User: The target is ribosome maturation factor RimM from Bacteroidota.

Target sequence: MISEKDIIKIGSTQKPYGIKGEIVILFSREEFAEADSEYYFLMIDGIPVPFFIEEFTFTTDRSARVKFEDIEDEKDASKYLNLDVYISRSILTEENPEIEESWHLFVGYDIVDQSGNMIGTISDVDDSTLNVLFILSKDDEELLIPATEDFIIMIDDENKVIEMNLPEGLIDS

Starting minibinder: PTAAELKARMLETAAKLKERFPDHPRAGFWVRVVDGNVEDVEDPRLLQRALNKARKALAKLLAQ

Structure prediction before any mutation:
């Protein structure tokens, strides 16, 4: 049984979109659309029912077209309008860093990986969303690396270096 | 950055997802997210949000 302490309301379903079962969802805050959830709960007769997400396309700052698994046409989509939308609270807490000031403090730092390879210099930080990115430059190339504590091994403020455990393939071509 | 530049980065991200995770359901989902936003969205602010989500998703999959 899902209790209200395990979920949080993020918005509501508005209207069908198109012919393949997409539903427009209006989010109560822009940041709720940033959450990476495999499913949303739709509140049906007081019961939070999970619907798995197959597609997600932004429409405005606070809305998106969402294609749910097993909702395959407009007739089906029309059954799920004006419903409250919830996600698991753990998704929001997982995405909120507890440390800190600004990732912008690291502009000018070099990133090296755990093997000692020089990856690039942080030239900017995109914090316009909750999914913050370091923007690196190396030999006129631009690299986009998520700014998250999960990847940080060590910060050397004296030498302005951040050692990161970067997964294979993130920046390889 | 322009919408075109953001879309290019999104498509690069989708290409890496297809190459590294050709049969992975979560990678397939993110490829569809990229493709839909690239096709239908022109607002650079919205494209930046989609790009950042996709980059983080790629990083998470690669870290597994």
């Amino acid at each position: 049984m899902i209790s209200e302490k395990d979920i949080i309301k993020i918005g509501s379903t508005q209207k069908p979109y198109g012919i393949k079962g997409e539903i427009v969802i209006l989010f109560s805050r822009e940041e709720f659309a940033e959450a990476d959830s495999e499913y949303y709960f739709l509140m049906i007769d007081g019961i939070p029912v999970p619907f798995f997400i197959e597609e997600f396309t932004f429409t405005t700052d606070r809305s998106a077209r969402v294609k749910f698994e097993d909702i395959e046409d407009e007739k089906d989509a029309s059954k799920y309008l004006n419903l409250d939308v919830y996600i698991s609270r753990s998704i929001l807490t997982e995405e909120n860093p507890e440390i800190e000031e600004s990732w912008h403090l690291f502009v000018g730092y070099d990133i090296v990986d755990q093997s000692g390879n020089m990856i690039g210099t942080i030239s900017d930080v995109d914090d316009s969303t909750l999914n913050v990115l370091f923007i690196l430059s190396k030999d006129d190339e631009e690299l986009l690396i998520p700014a998250t504590e999960d990847f940080i091994i060590m910060i050397d403020d004296e030498n302005k270096v951040i050692e990161m455990n970067l997964p294979e393939g993130l920046i390889d071509s | 950055p322009t919408a075109a530049e953001l879309k290019a980065r999104m498509l690069e991200t989708a290409a890496k997802l297809k190459e590294r995770f050709p049969d992975h359901p979560r990678a397939g989902f993110w490829v569809r997210v990229v493709d839909g936003n690239v096709e239908d969205v022109e607002d650079p602010r919205l494209l930046q949000r989609a790009l950042n989500k996709a980059r983080k998703a790629l990083a998470k999959l690669l870290a597994q």

Expert: The structures and binding effects here are all model predictions, so experiments might show something different.

User: What does swapping binder arginine 55 to proline do?

Expert: Computed binding goes down, so the starting design remains the template. In helix 3, Arg55 lies against target Leu133 and Leu144 and hydrogen-bonds to the backbone of Leu144 and Leu170. Proline only grazes target Asp36 in a shifted pose, and may distort the helix.

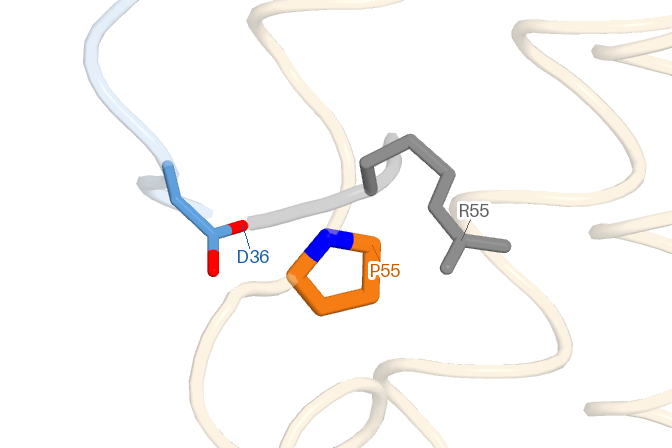
Arginine 55 to proline near target Asp36, with the old binder overlaid on the new pose: old side chain gray, new orange, target residues blue. Throughout, dashed lines are the polar contacts of just the one model drawn; the discussion ignores those that don't recur across predictions.

User: And alanine 63 to tyrosine?

Expert: Predicted affinity is about unchanged, and the template stays. At the end of helix 3, Ala63 touches target Pro167. Tyrosine also reaches target Phe151 and hydrogen-bonds to the backbone of Asn165 and Leu166, but packing lost elsewhere may offset this.

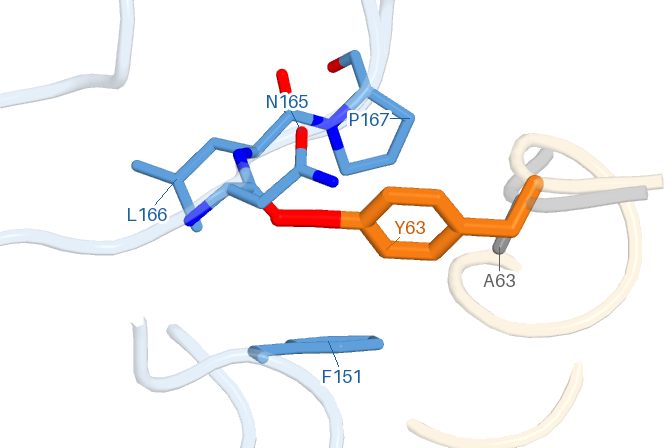
Alanine 63 to tyrosine, with target Phe151, Asn165, Leu166 and Pro167.

User: What about phenylalanine 29 to tyrosine?

Expert: The modelled interface improves, and this mutant becomes the template. From helix 2, either ring rests on target Ile53, Glu54 and Glu55, so the contacts don't explain the gain.

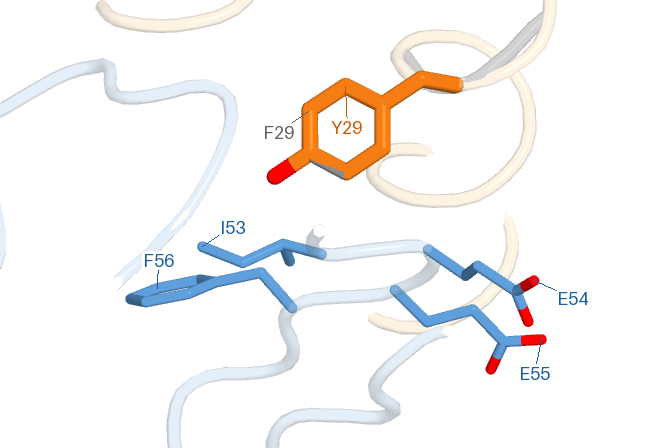
Phenylalanine 29 to tyrosine beside target Ile53 through Phe56.

User: How does asparagine 37 to glutamine fare?

Expert: The predicted effect is negative. Asn37, in helix 2, hydrogen-bonds to the backbone of target Phe56 and Phe58 and touches Thr57. Glutamine keeps only the Phe58 bond and the pose moves, suggesting that the longer amide fits poorly.

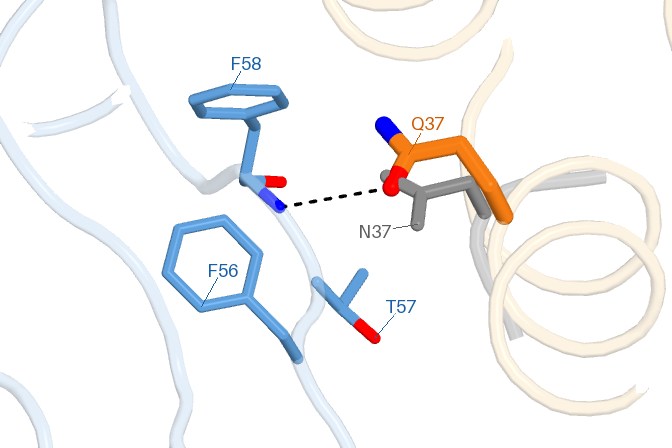
Asparagine 37 to glutamine, with target Phe56, Thr57 and Phe58.

User: Tyrosine 29 to methionine?

Expert: Predicted affinity decreases sharply, and the mutant has no reliable pose. A flexible chain probably cannot replace the flat ring against target Ile53, Glu54 and Glu55.

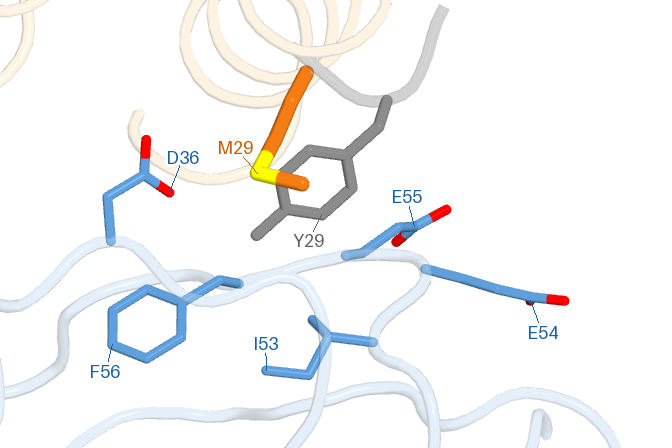
Tyrosine 29 to methionine near target Asp36 and Ile53 through Phe56.

User: What happens with arginine 32 to proline?

Expert: The modelled interface deteriorates badly. Proline still touches target Glu55, but arginine's hydrogen bond to the Glu54 backbone disappears and the binder shifts. Lacking a backbone amide hydrogen, proline may also disrupt helix 2.

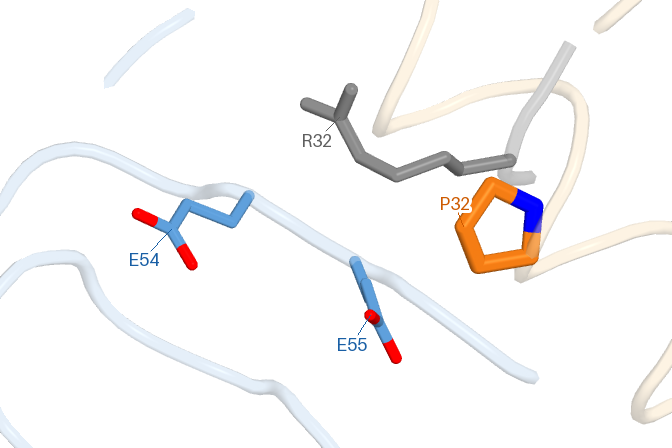
Arginine 32 to proline beside target Glu54 and Glu55.

User: And valine 41 to tryptophan?

Expert: Computed binding goes down steeply, with no dependable placement of the binder. Val41 sits in a loop, just brushing target Thr57 and Phe58, where a bulky indole may not fit.

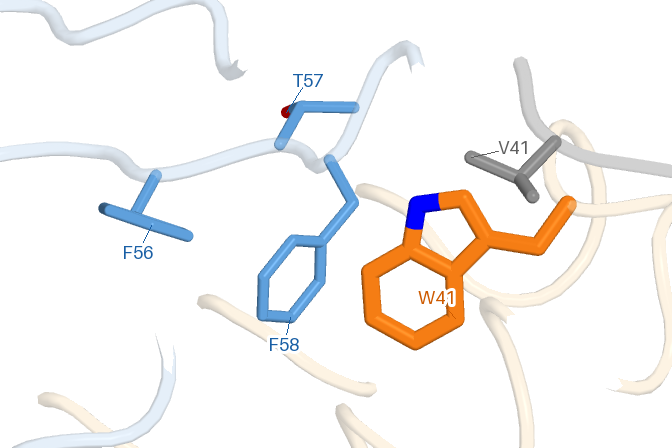
Valine 41 to tryptophan, with target Phe56, Thr57 and Phe58.

User: What about arginine 26 to leucine?

Expert: The predicted effect is strongly negative, and the pose becomes uncertain. Arg26, in helix 2, forms a salt bridge with target Asp36 and leans on Glu38. Leucine has no charge to offer this acidic patch, which likely matters.

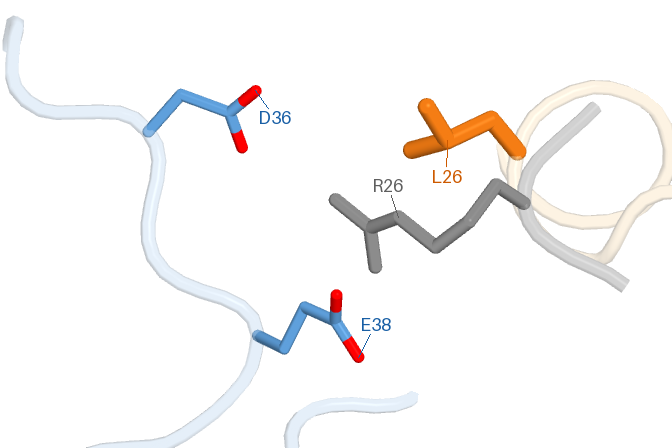
Arginine 26 to leucine, overlaid on the template pose, with target Asp36 and Glu38.

User: Leucine 46 to histidine?

Expert: Predicted affinity decreases greatly. Leu46, in helix 3, nestles against target Phe58 and Thr60. Histidine keeps both neighbours and adds Asp61, but its polar ring may suit Phe58 less well. Binder Arg49 also loses its packing against target Glu34.

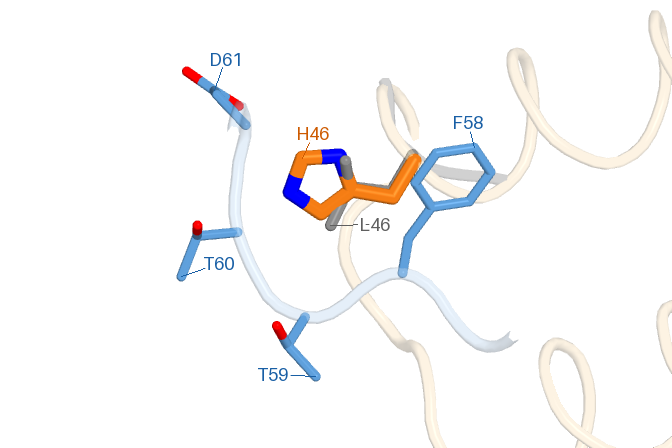
Leucine 46 to histidine beside target Phe58 through Asp61.

User: How does arginine 32 to glycine fare?

Expert: Computed binding goes down. Glycine keeps neither the bond to target Glu54 nor the contact with Glu55. Proline also loses that bond, which suggests it matters, though both replacements could unsettle the helix.

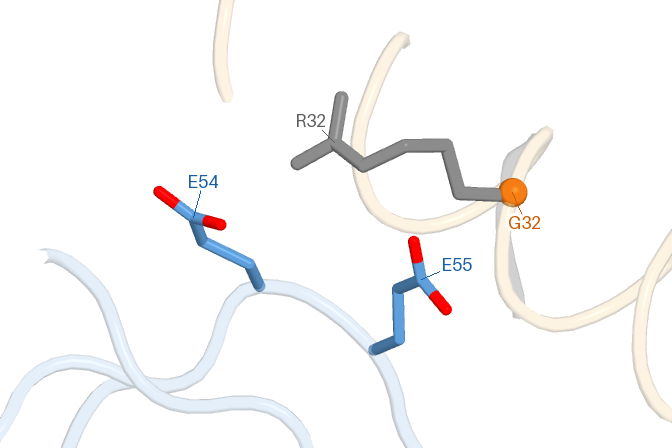
Arginine 32 to glycine, with target Glu54 and Glu55.

User: And arginine 9 to lysine?

Expert: Computed binding holds roughly level, so the template keeps arginine. From helix 1, lysine preserves the salt bridge to target Glu142 but loses the bond to its backbone and the packing against Glu142 and Leu144. Those extra contacts seem to contribute little.

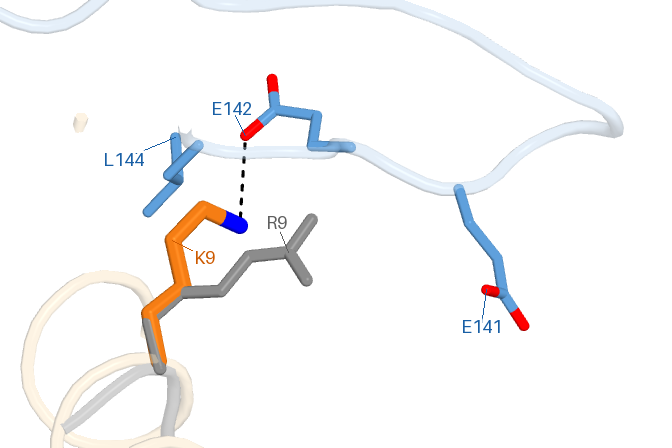
Arginine 9 to lysine near target Glu141, Glu142 and Leu144.

User: What does arginine 49 to glutamate do?

Expert: The modelled interface deteriorates severely, leaving no trustworthy pose. Arg49, in helix 3, pairs with target Glu34, hydrogen-bonds to the backbone of Glu30 and Asp61, and touches Phe58 and Thr129. These acidic surroundings probably repel glutamate.

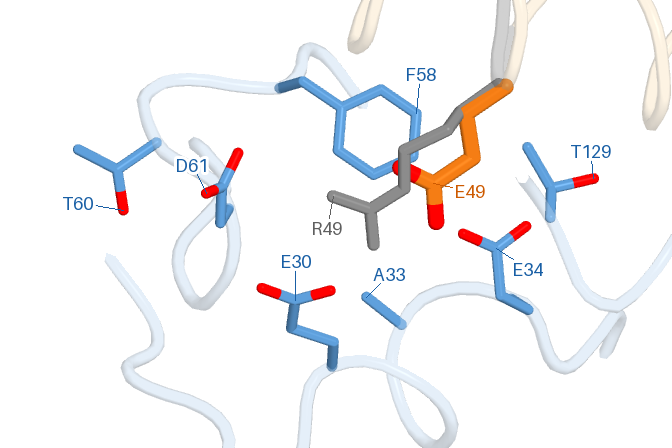
Arginine 49 to glutamate, overlaid on the template pose, with target Glu30, Glu34, Phe58 and Asp61.

User: And arginine 49 to tyrosine?

Expert: Predicted affinity decreases steeply here too, and the pose is unresolved. Since tyrosine is neutral, repulsion cannot explain both mutants. The site appears to need arginine's positive charge and hydrogen-bond donors.

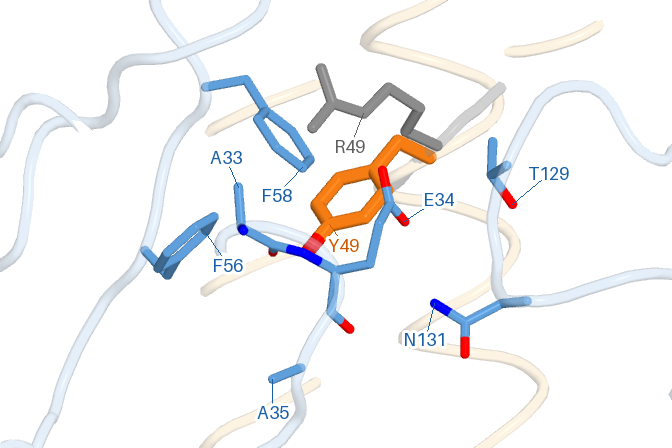
Arginine 49 to tyrosine, overlaid on the template pose, with target Glu34, Phe58 and Thr129.

User: Lysine 53 to methionine?

Expert: Computed binding goes up, making this mutant the template. Lys53, in helix 3, hydrogen-bonds to the backbone of target Ala33, Glu34 and Ala35 and touches Phe58. Methionine gives up those bonds and lies against Glu34 and Phe58, perhaps avoiding the cost of burying a charge.

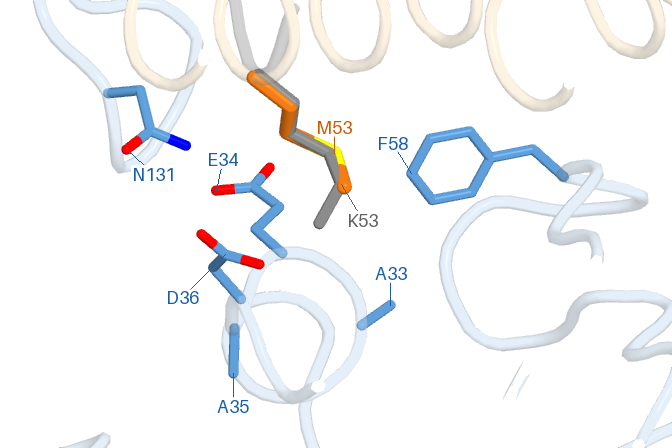
Lysine 53 to methionine beside target Ala33, Glu34, Ala35 and Phe58.

User: What about arginine 9 to tyrosine?

Expert: The predicted effect is positive, and the swap joins the template. The salt bridge to target Glu142 goes, and tyrosine finds no lasting partner. Binder Gln48 and Asn52 also lose hydrogen bonds to target Asp126 and Thr129, respectively. The contacts leave this gain unexplained.

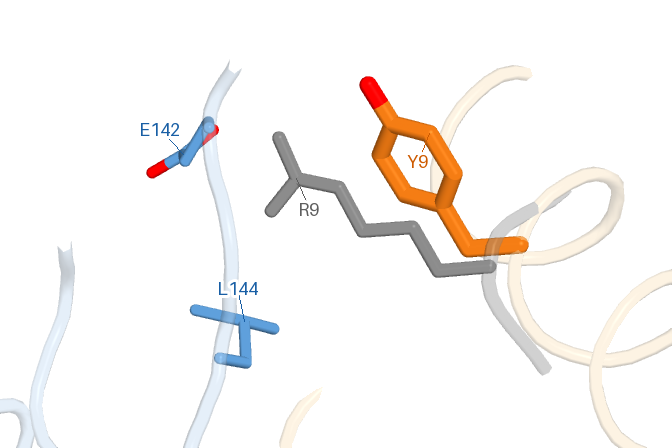
Arginine 9 to tyrosine, with target Glu142 and Leu144.

User: And leucine 62 to aspartate?

Expert: Computed binding goes down sharply, with no credible pose. Leu62, late in helix 3, touches target Pro167 through Leu170 in the starting design but has no stable contact in the current template, so the cause is unclear. Aspartate may destabilize the helix.

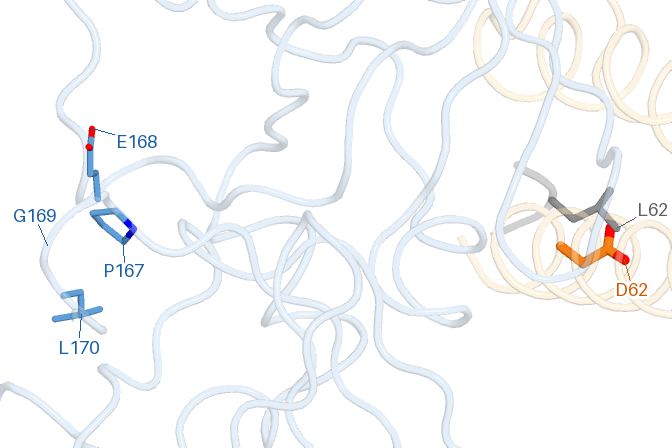
Leucine 62 to aspartate, with target Pro167 through Leu170.

User: Which design comes out best, and what does this target want?

Expert: The best carries phenylalanine 29 to tyrosine, lysine 53 to methionine and arginine 9 to tyrosine. Its predicted binding is far better than the starting design's, and its interface is modelled with confidence.

Final sequence: PTAAELKAYMLETAAKLKERFPDHPRAGYWVRVVDGNVEDVEDPRLLQRALNMARKALAKLLAQ

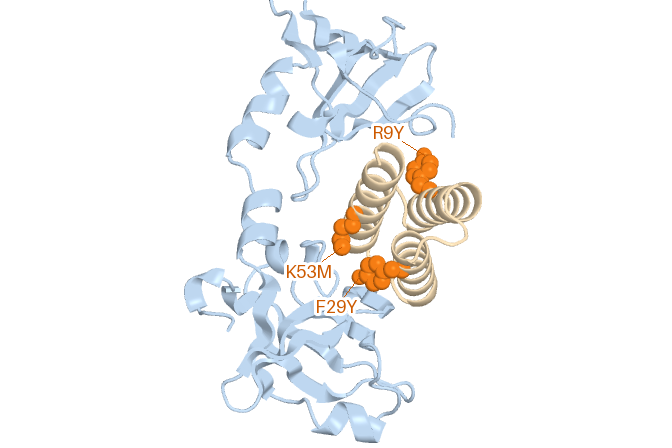
The final complex, with the target pale blue, the binder pale orange and side chains that differ from the start as orange spheres.

The predictions favor positive charges on helices 2 and 3 facing the target's acidic residues. Binder Arg26 pairs with target Asp36 and binder Arg49 with target Glu34, and neither tolerates the replacements tried. Binder Arg45, Lys56 and Lys60 add salt bridges whose importance is untested.

Around target Phe58, they favor nonpolar side chains, as at binder Leu46 and Met53. Along the target strand from Glu54 to Phe58, the preferred binder residues are an aromatic ring at 29, ideally tyrosine, with Arg32 and Asn37 hydrogen-bonding to the target backbone. Tyrosine is also favored at binder position 9, despite having no steady contact.

In the binder, the predictions argue against proline or glycine at the helical positions tried, tryptophan at 41, histidine at 46 and a negative charge at 49 or 62.